Designing a nanobody against a NifX-family protein

The target was a predicted Fe-Mo cluster-binding protein of the NifX family, from Negativicutes.

Target sequence, possibly a single domain: MSYKVAISSTDGKVVNQHFGHTEKFLIVQVDEKKEYRFLEDRSIESPCNAGGHDEWALEKAVLAVSDCRYVLCAQIGGGAGRVLEIHGIQAITIRDFIENAMKKIIAYDAKQNKLKVKAEPVL

Starting nanobody, numbered sequentially along the chain: QVQLQESGGGLVQAGGSLRLSCAASGSISSSDFMGWYRQAPGKQREFVAISYRDKTSYAGSVKGRFTISRDNAKNTVYLQMNSLEPEDTAVYYCNVEQDGTQYWGQGTQVTVSA

Structure prediction before any mutation:
């Protein structure tokens, strides 16, 4: 099945934003052939501009990526990472060109599926 | 510009129910955040519920008692409040965030008597 990846980027070229400073997520869809395409941008008010203490700010960011399997960002705080994990979303910290990061995520996801399928006793 | 008008507040006994409405002027899409905050006297404003696309989220104190819903055709968001408690007494504010800009209603008073 296809899945979505949210990317914290200022320029659409590099994964370069802290999750908590992101004002726009780029949403990429990975298809069954392990090819990806840009789907859309999703804009939010930056959690830092909301005073850094607005619990709505984190919740809005989580909702904005709630249909994604992965979030790629340059950095993420432990609290935000924990909230994403509770919602079944895996945060991946990576600083790379988006093209390279997507190749890595696609390979990573394929390994996770094989591990689930091969969970049978040898003996 | 988005303008918001809340309605449906009032006085209700504990255990009762109220339904708040917020009508928005202007273009609202499912990709806009719509939600509810509240502020009790002497307390900071706190979030209550938020809707984004087909997803909702609630403050822990209201989860299971309050339900947010929206009718995009009417540009309206609702808050169904059941099993109301005196601690739910507050001014309730509608909020819309569109393209990173927040818009607020003027608020509607909800008072829950023991």
């Amino acid at each position: 099945m296809s899945y979505k990846v949210a990317i914290s980027s200022t320029d659409g070229k590099v994964v370069n934003q802290h999750f908590g400073h992101t004002e726009k997520f780029l949403i990429v869809q990975v298809d069954e052939k392990k090819e990806y395409r840009f789907l859309e941008d999703r804009s939010i008010e930056s959690p830092c501009n909301a005073g850094g203490h607005d619990e709505w700010a984190l919740e809005k960011a989580v909702l904005a990526v709630s249909d994604c399997r992965y979030v790629l960002c340059a950095q993420i705080g432990g609290g935000a990472g924990r909230v994403l994990e509770i919602h079944g979303i895996q945060a991946i910290t990576i600083r790379d060109f988006i093209e390279n990061a997507m190749k890595k995520i696609i390979a990573y996801d394929a390994k996770q599926n094989k591990l689930k399928v091969k969970a049978e006793p040898v003996l | 510009q988005v303008q918001l008008q809340e309605s449906g507040g009032g006085l209700v006994q504990a255990g009762g129910s109220l339904r708040l409405s917020c009508a928005a002027s202007g273009s609202i899409s499912s990709s806009d955040f719509m939600g509810w905050y509240r502020q009790a006297p002497g307390k900071q404003r706190e979030f209550v519920a938020i809707s984004y696309r087909d997803k909702t989220s609630y403050a822990g104190s209201v989860k299971g008692r309050f339900t947010i819903s929206r009718d995009n055709a009417k540009n309206t968001v609702y808050l169904q409040m059941n099993s109301l408690e005196p601690e739910d007494t507050a001014v309730y504010y509608c909020n819309v965030e569109q393209d990173g800009t927040q818009y607020w209603g003027q608020g509607t008073q909800v008072t829950v008597s023991a």

All structures and binding outcomes here were computed, and none was tested by experiment.

1. The first design paired K55R with S57D in the nanobody's CDR2. K55 had rested against target S66, while S57 had hydrogen-bonded to target E59 and touched both it and L63. The design ranked far lower than the parent sequence, here the starting nanobody, and could not be placed reliably on the target. An aspartate beside E59 may have been repelled, although the pair did not separate that effect from K55R.

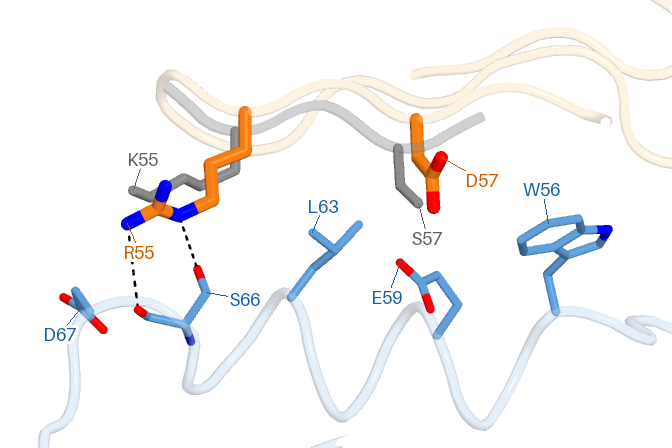
K55R and S57D near target E59, L63 and S66, with old side chains in gray, new ones in orange and target residues in blue. In every panel, a dashed line is a polar contact in that particular model; only those that persist from model to model count as bonds in the text.

2. K55R was then made alone, replacing the lysine that lay against target S66. Predicted binding was worse. The arginine kept that contact and added a hydrogen bond to S66, so the contacts did not explain the decline. The drop was smaller than in design 1, suggesting that S57D had added to the loss there.

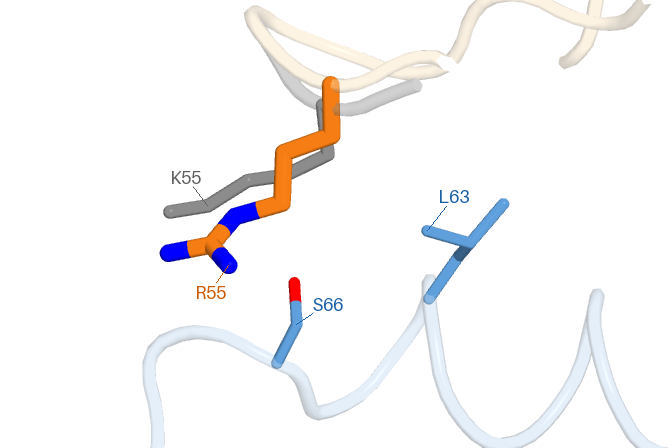
K55R beside target L63 and S66.

3. S57Q lengthened the small polar residue that had hydrogen-bonded to target E59. This design ranked lower, with no trustworthy binding geometry. Glutamine can also form hydrogen bonds, but its longer reach may have fitted poorly in this parent's arrangement.

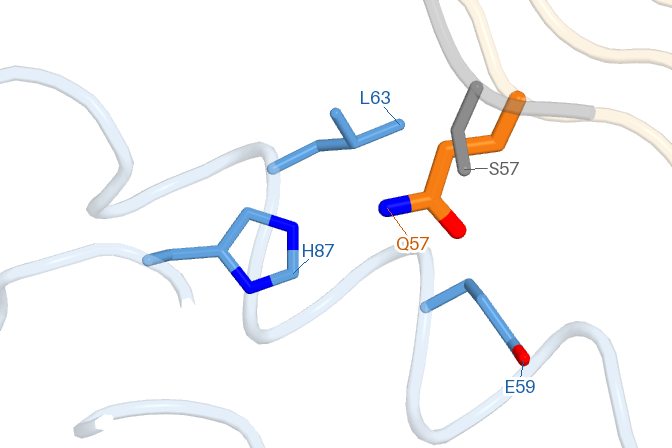
S57Q with target E59, L63 and H87.

4. Two CDR3 swaps, E97G and D99L, came together. E97 had formed a salt bridge with target K60 and a hydrogen bond to the backbone of target E45, close to that residue's own negative charge; D99 had no stable contact. The design was predicted to bind far worse, and its placement was uncertain. Glycine could supply neither of E97's bonds, a plausible cause, though D99L may have contributed.

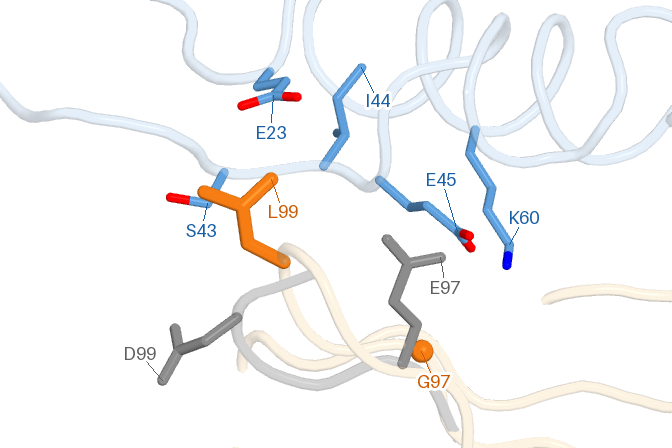
E97G and D99L, overlaid on the parent's pose, near target E45 and K60.

5. S57Q was combined with G100S. S57 had bonded to target E59, and G100 in CDR3 had only grazed target I44 and E45. The pair ranked far lower and gave no dependable complex. Since S57Q alone had cost less, G100S probably added harm, perhaps because the loop needed glycine's flexibility or small size.

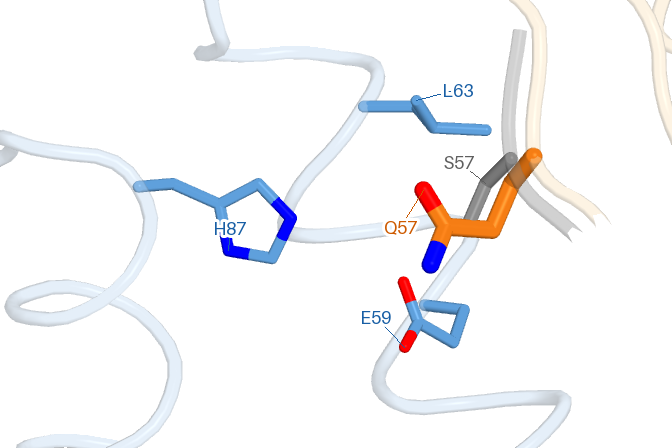
S57Q, one of the two swaps, among target E59, L63 and H87.

6. K55H put an imidazole ring in place of the lysine next to target S66. The prediction was for much worse binding, with the docking unresolved. Histidine is shorter, stiffer and mostly neutral, so it may have lacked lysine's reach and its attraction to this acidic region.

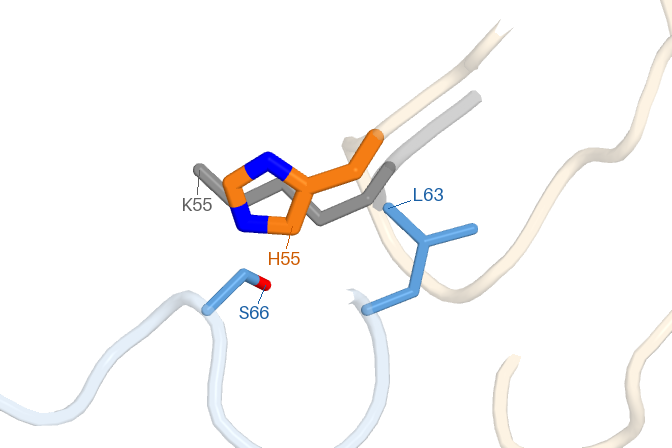
K55H near target L63 and S66.

7. Y52I changed the CDR2 tyrosine that had covered target L63 and A64, both in a helix. The design fell far below the parent sequence and had no reliable pose. Isoleucine is hydrophobic, but its short, branched shape probably could not cover this patch as a flat ring did.

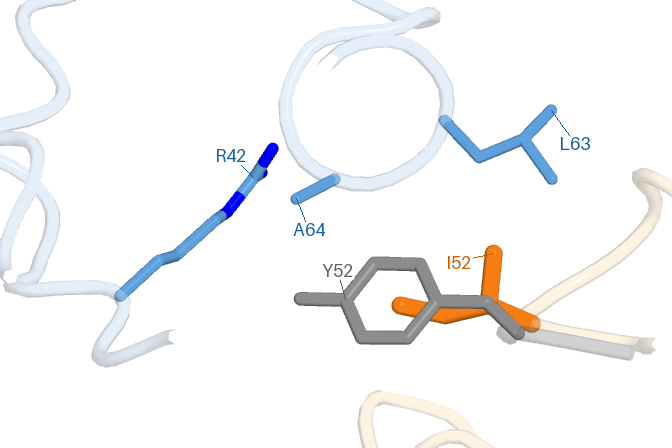
Y52I with target R42, L63 and A64.

8. S57K came with N95F in CDR3. S57 had bonded to target E59, and N95 had brushed target K60. The design ranked lower, and its position on the target was unclear. A lysine might have paired with E59, but no benefit appeared; either its length or the bulky phenylalanine near K60 could have interfered.

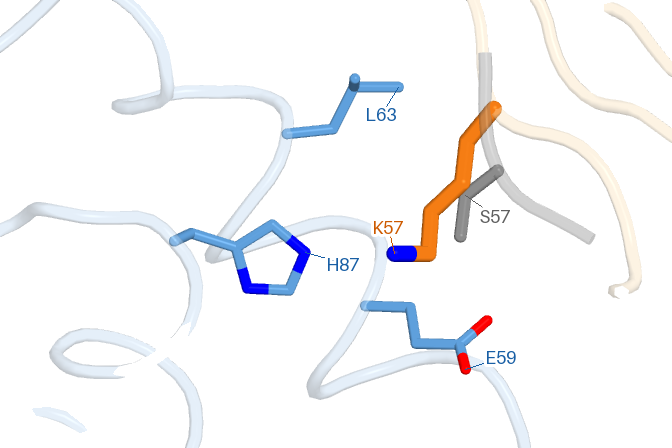
S57K, one of the two swaps, near target E59, L63 and H87.

9. R53V and G100L made two positions hydrophobic. R53 in CDR2 had formed a salt bridge with target E40, on a strand, while lying near the positive R42; G100 had skimmed target I44 and E45. Predicted binding was far worse, without a credible complex. Losing the charge pair, crowding CDR3, or both could have been responsible.

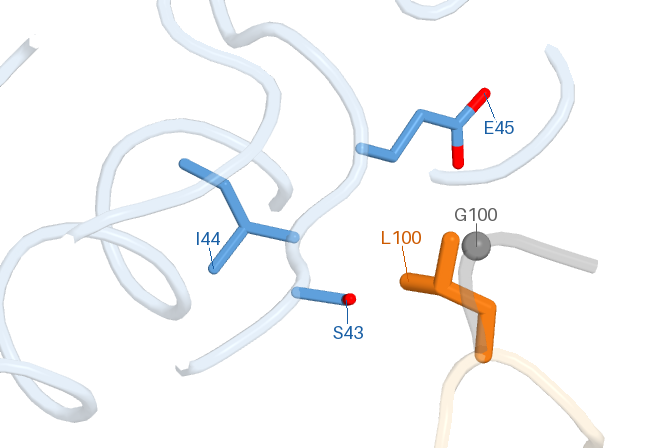
G100L, one of the two swaps, beside target S43, I44 and E45.

10. Y52M replaced the ring over target L63 and A64 with a flexible chain. It ranked lower, though less severely than Y52I, and again the pose was uncertain. Methionine may have adapted to the patch better than isoleucine while still lacking tyrosine's broad face.

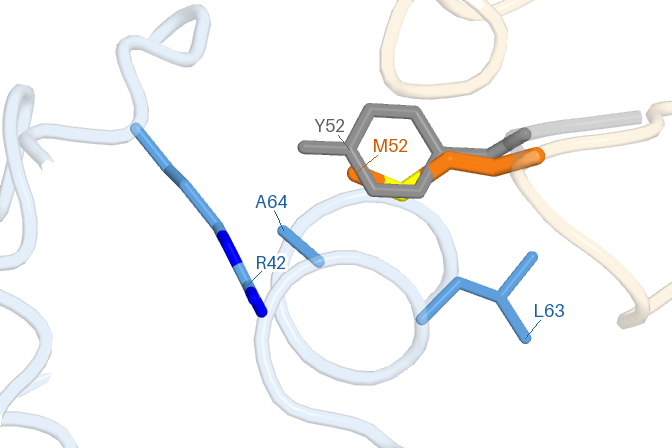
Y52M with target R42, L63 and A64.

11. I50E and S57R introduced two charges into CDR2. I50 had nestled against target W56, K60 and L63, and S57 had bonded to target E59. The design was predicted to bind far worse and found no convincing placement. Burying a carboxylate against tryptophan and leucine was probably costly, but the arginine's share was unknown.

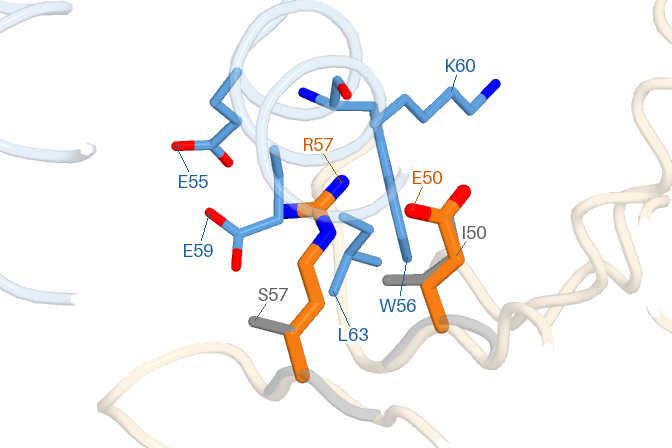
I50E and S57R, overlaid on the parent's pose, near target W56, E59, K60 and L63.

12. I50V was paired with D99G. I50 had sat against target W56, K60 and L63, whereas D99 had no lasting partner. This design ranked far higher and became the parent sequence. V50 only grazed target W56 and L63, G99 lightly touched target S43, and the larger changes lay elsewhere. In the framework, Y37 gained contact and a hydrogen bond with target D54, and the backbone of F47 bonded to target E55. S57 left target E59 and L63 and bonded to W56. The smaller side chains may have let the nanobody settle differently, and removing an aspartate may have eased repulsion from the acidic surface, but neither swap was tested alone.

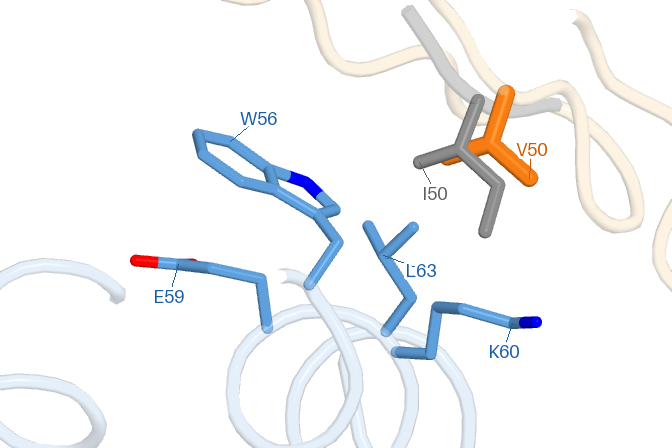
I50V with target W56, E59, K60 and L63.

13. K55F and G100R were made on the new parent sequence, where K55 leaned on target L63 and G100 skimmed target S43, I44 and E45. The design ranked far lower, with no reliable docking. The swaps could not be separated, but the result fitted earlier hints that lysine suited position 55 and that position 100 tolerated side chains poorly.

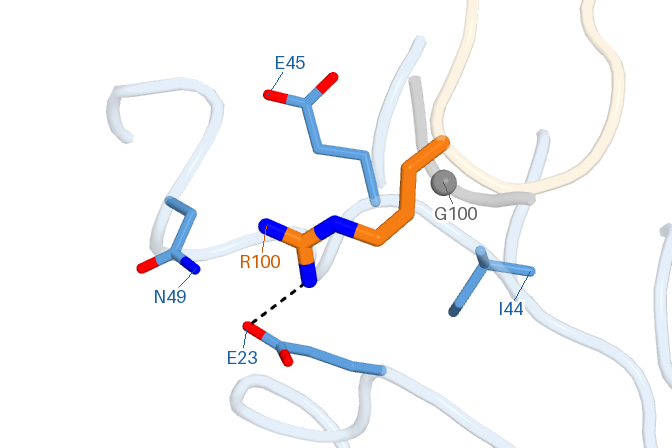
G100R, one of the two swaps, near target E23, I44, E45 and N49.

14. S57G and Y58R altered neighboring CDR2 residues. S57 had hydrogen-bonded to target W56, which Y58 had lightly touched. Predicted binding dropped far below the parent's. Neither new residue kept a stable contact. Nanobody R53 gained a salt bridge with target D67, but F33 lost its contact with target I44, and E97 no longer packed against target K60. Releasing W56 may have unsettled the wider interface.

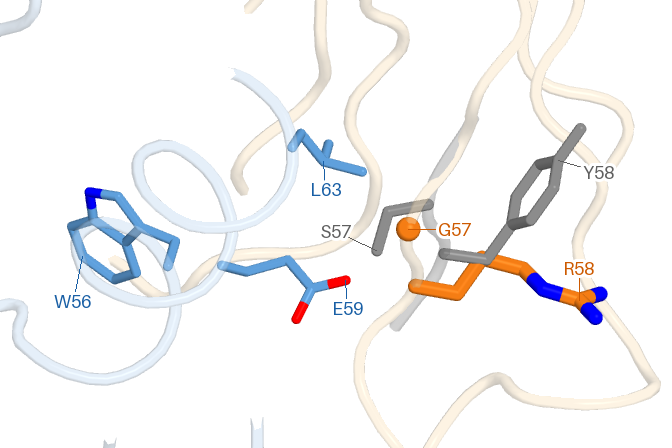
S57G and Y58R with target W56, E59 and L63.

15. S57Q was made on the parent carrying I50V and D99G, where the serine bonded to target W56. It ranked higher and was carried forward. Q57 kept that hydrogen bond and also reached target L63. The same swap had ranked lower in design 3, so its value evidently depended on context: once the interface had shifted, the extra length could apparently span both residues.

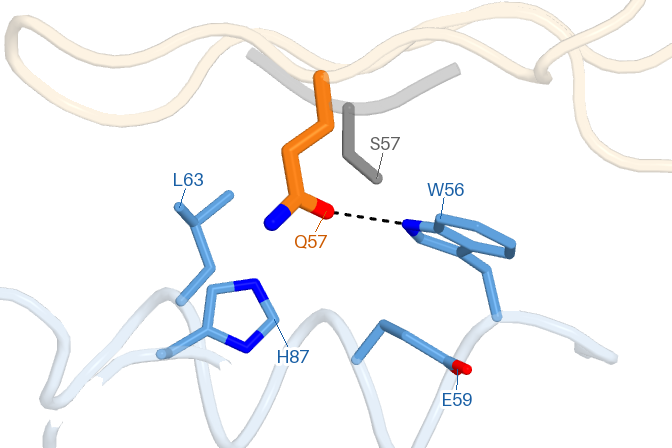
S57Q among target W56, E59, L63 and H87.

16. Y52F and R53N were combined in CDR2. Y52 had covered target L63 and A64, while R53 had paired with target E40 and lain against R42. The design was predicted to bind far worse, and its pose was uncertain. Phenylalanine kept the ring, making the lost salt bridge a likely cause, although the missing hydroxyl could also have mattered.

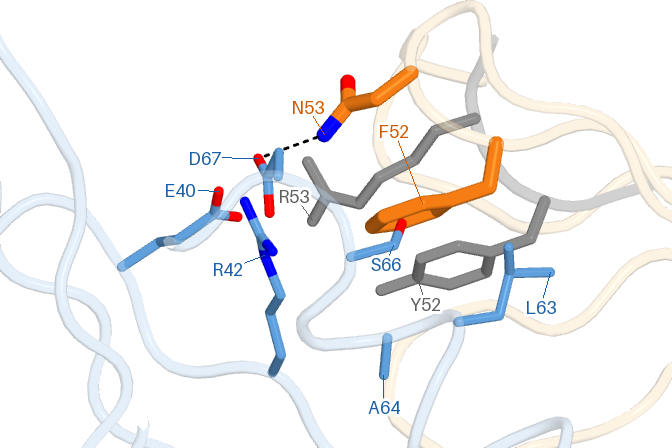
Y52F and R53N near target E40, R42, L63 and A64.

The best overall was design 15, carrying I50V, S57Q and D99G. It ranked far higher than the starting nanobody and had a confidently predicted interface.

Final sequence: QVQLQESGGGLVQAGGSLRLSCAASGSISSSDFMGWYRQAPGKQREFVAVSYRDKTQYAGSVKGRFTISRDNAKNTVYLQMNSLEPEDTAVYYCNVEQGGTQYWGQGTQVTVSA

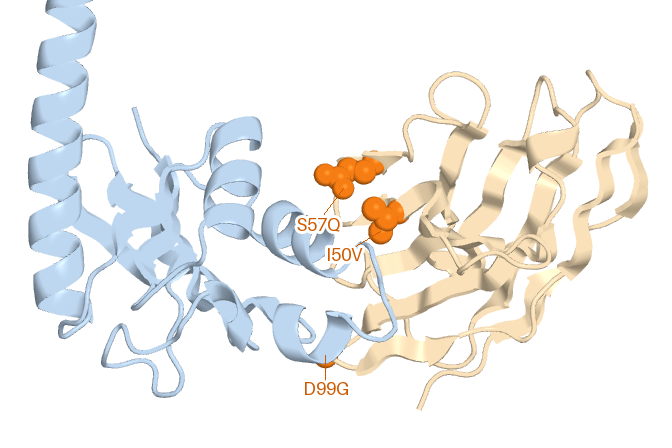
The final complex, with the target in pale blue, the nanobody in pale orange and the side chains that differ from the start as orange spheres.

The predictions favored aromatic cover for the target's hydrophobic residues: nanobody Y37 and F47 on W56, and F33 and Y52 over the surface formed by I44, L63 and A64. They also favored complementary charges, with nanobody R53 meeting target E40 and nanobody E97 meeting target K60. Polar groups secured the loop around target D54, through nanobody Y37, Q102, R45 and the F47 backbone, while N95 bonded to target K60.

The preferred nanobody had valine at 50 together with glycine at 99, lysine at 55 and, in that setting, glutamine at 57 to bridge target W56 and L63. The predictions argued against nonaromatic residues at 52 and against arginine or histidine at 55. On the weaker evidence of paired swaps, they also discouraged charges at 50 or 57, side chains at 100, and removal of either salt bridge.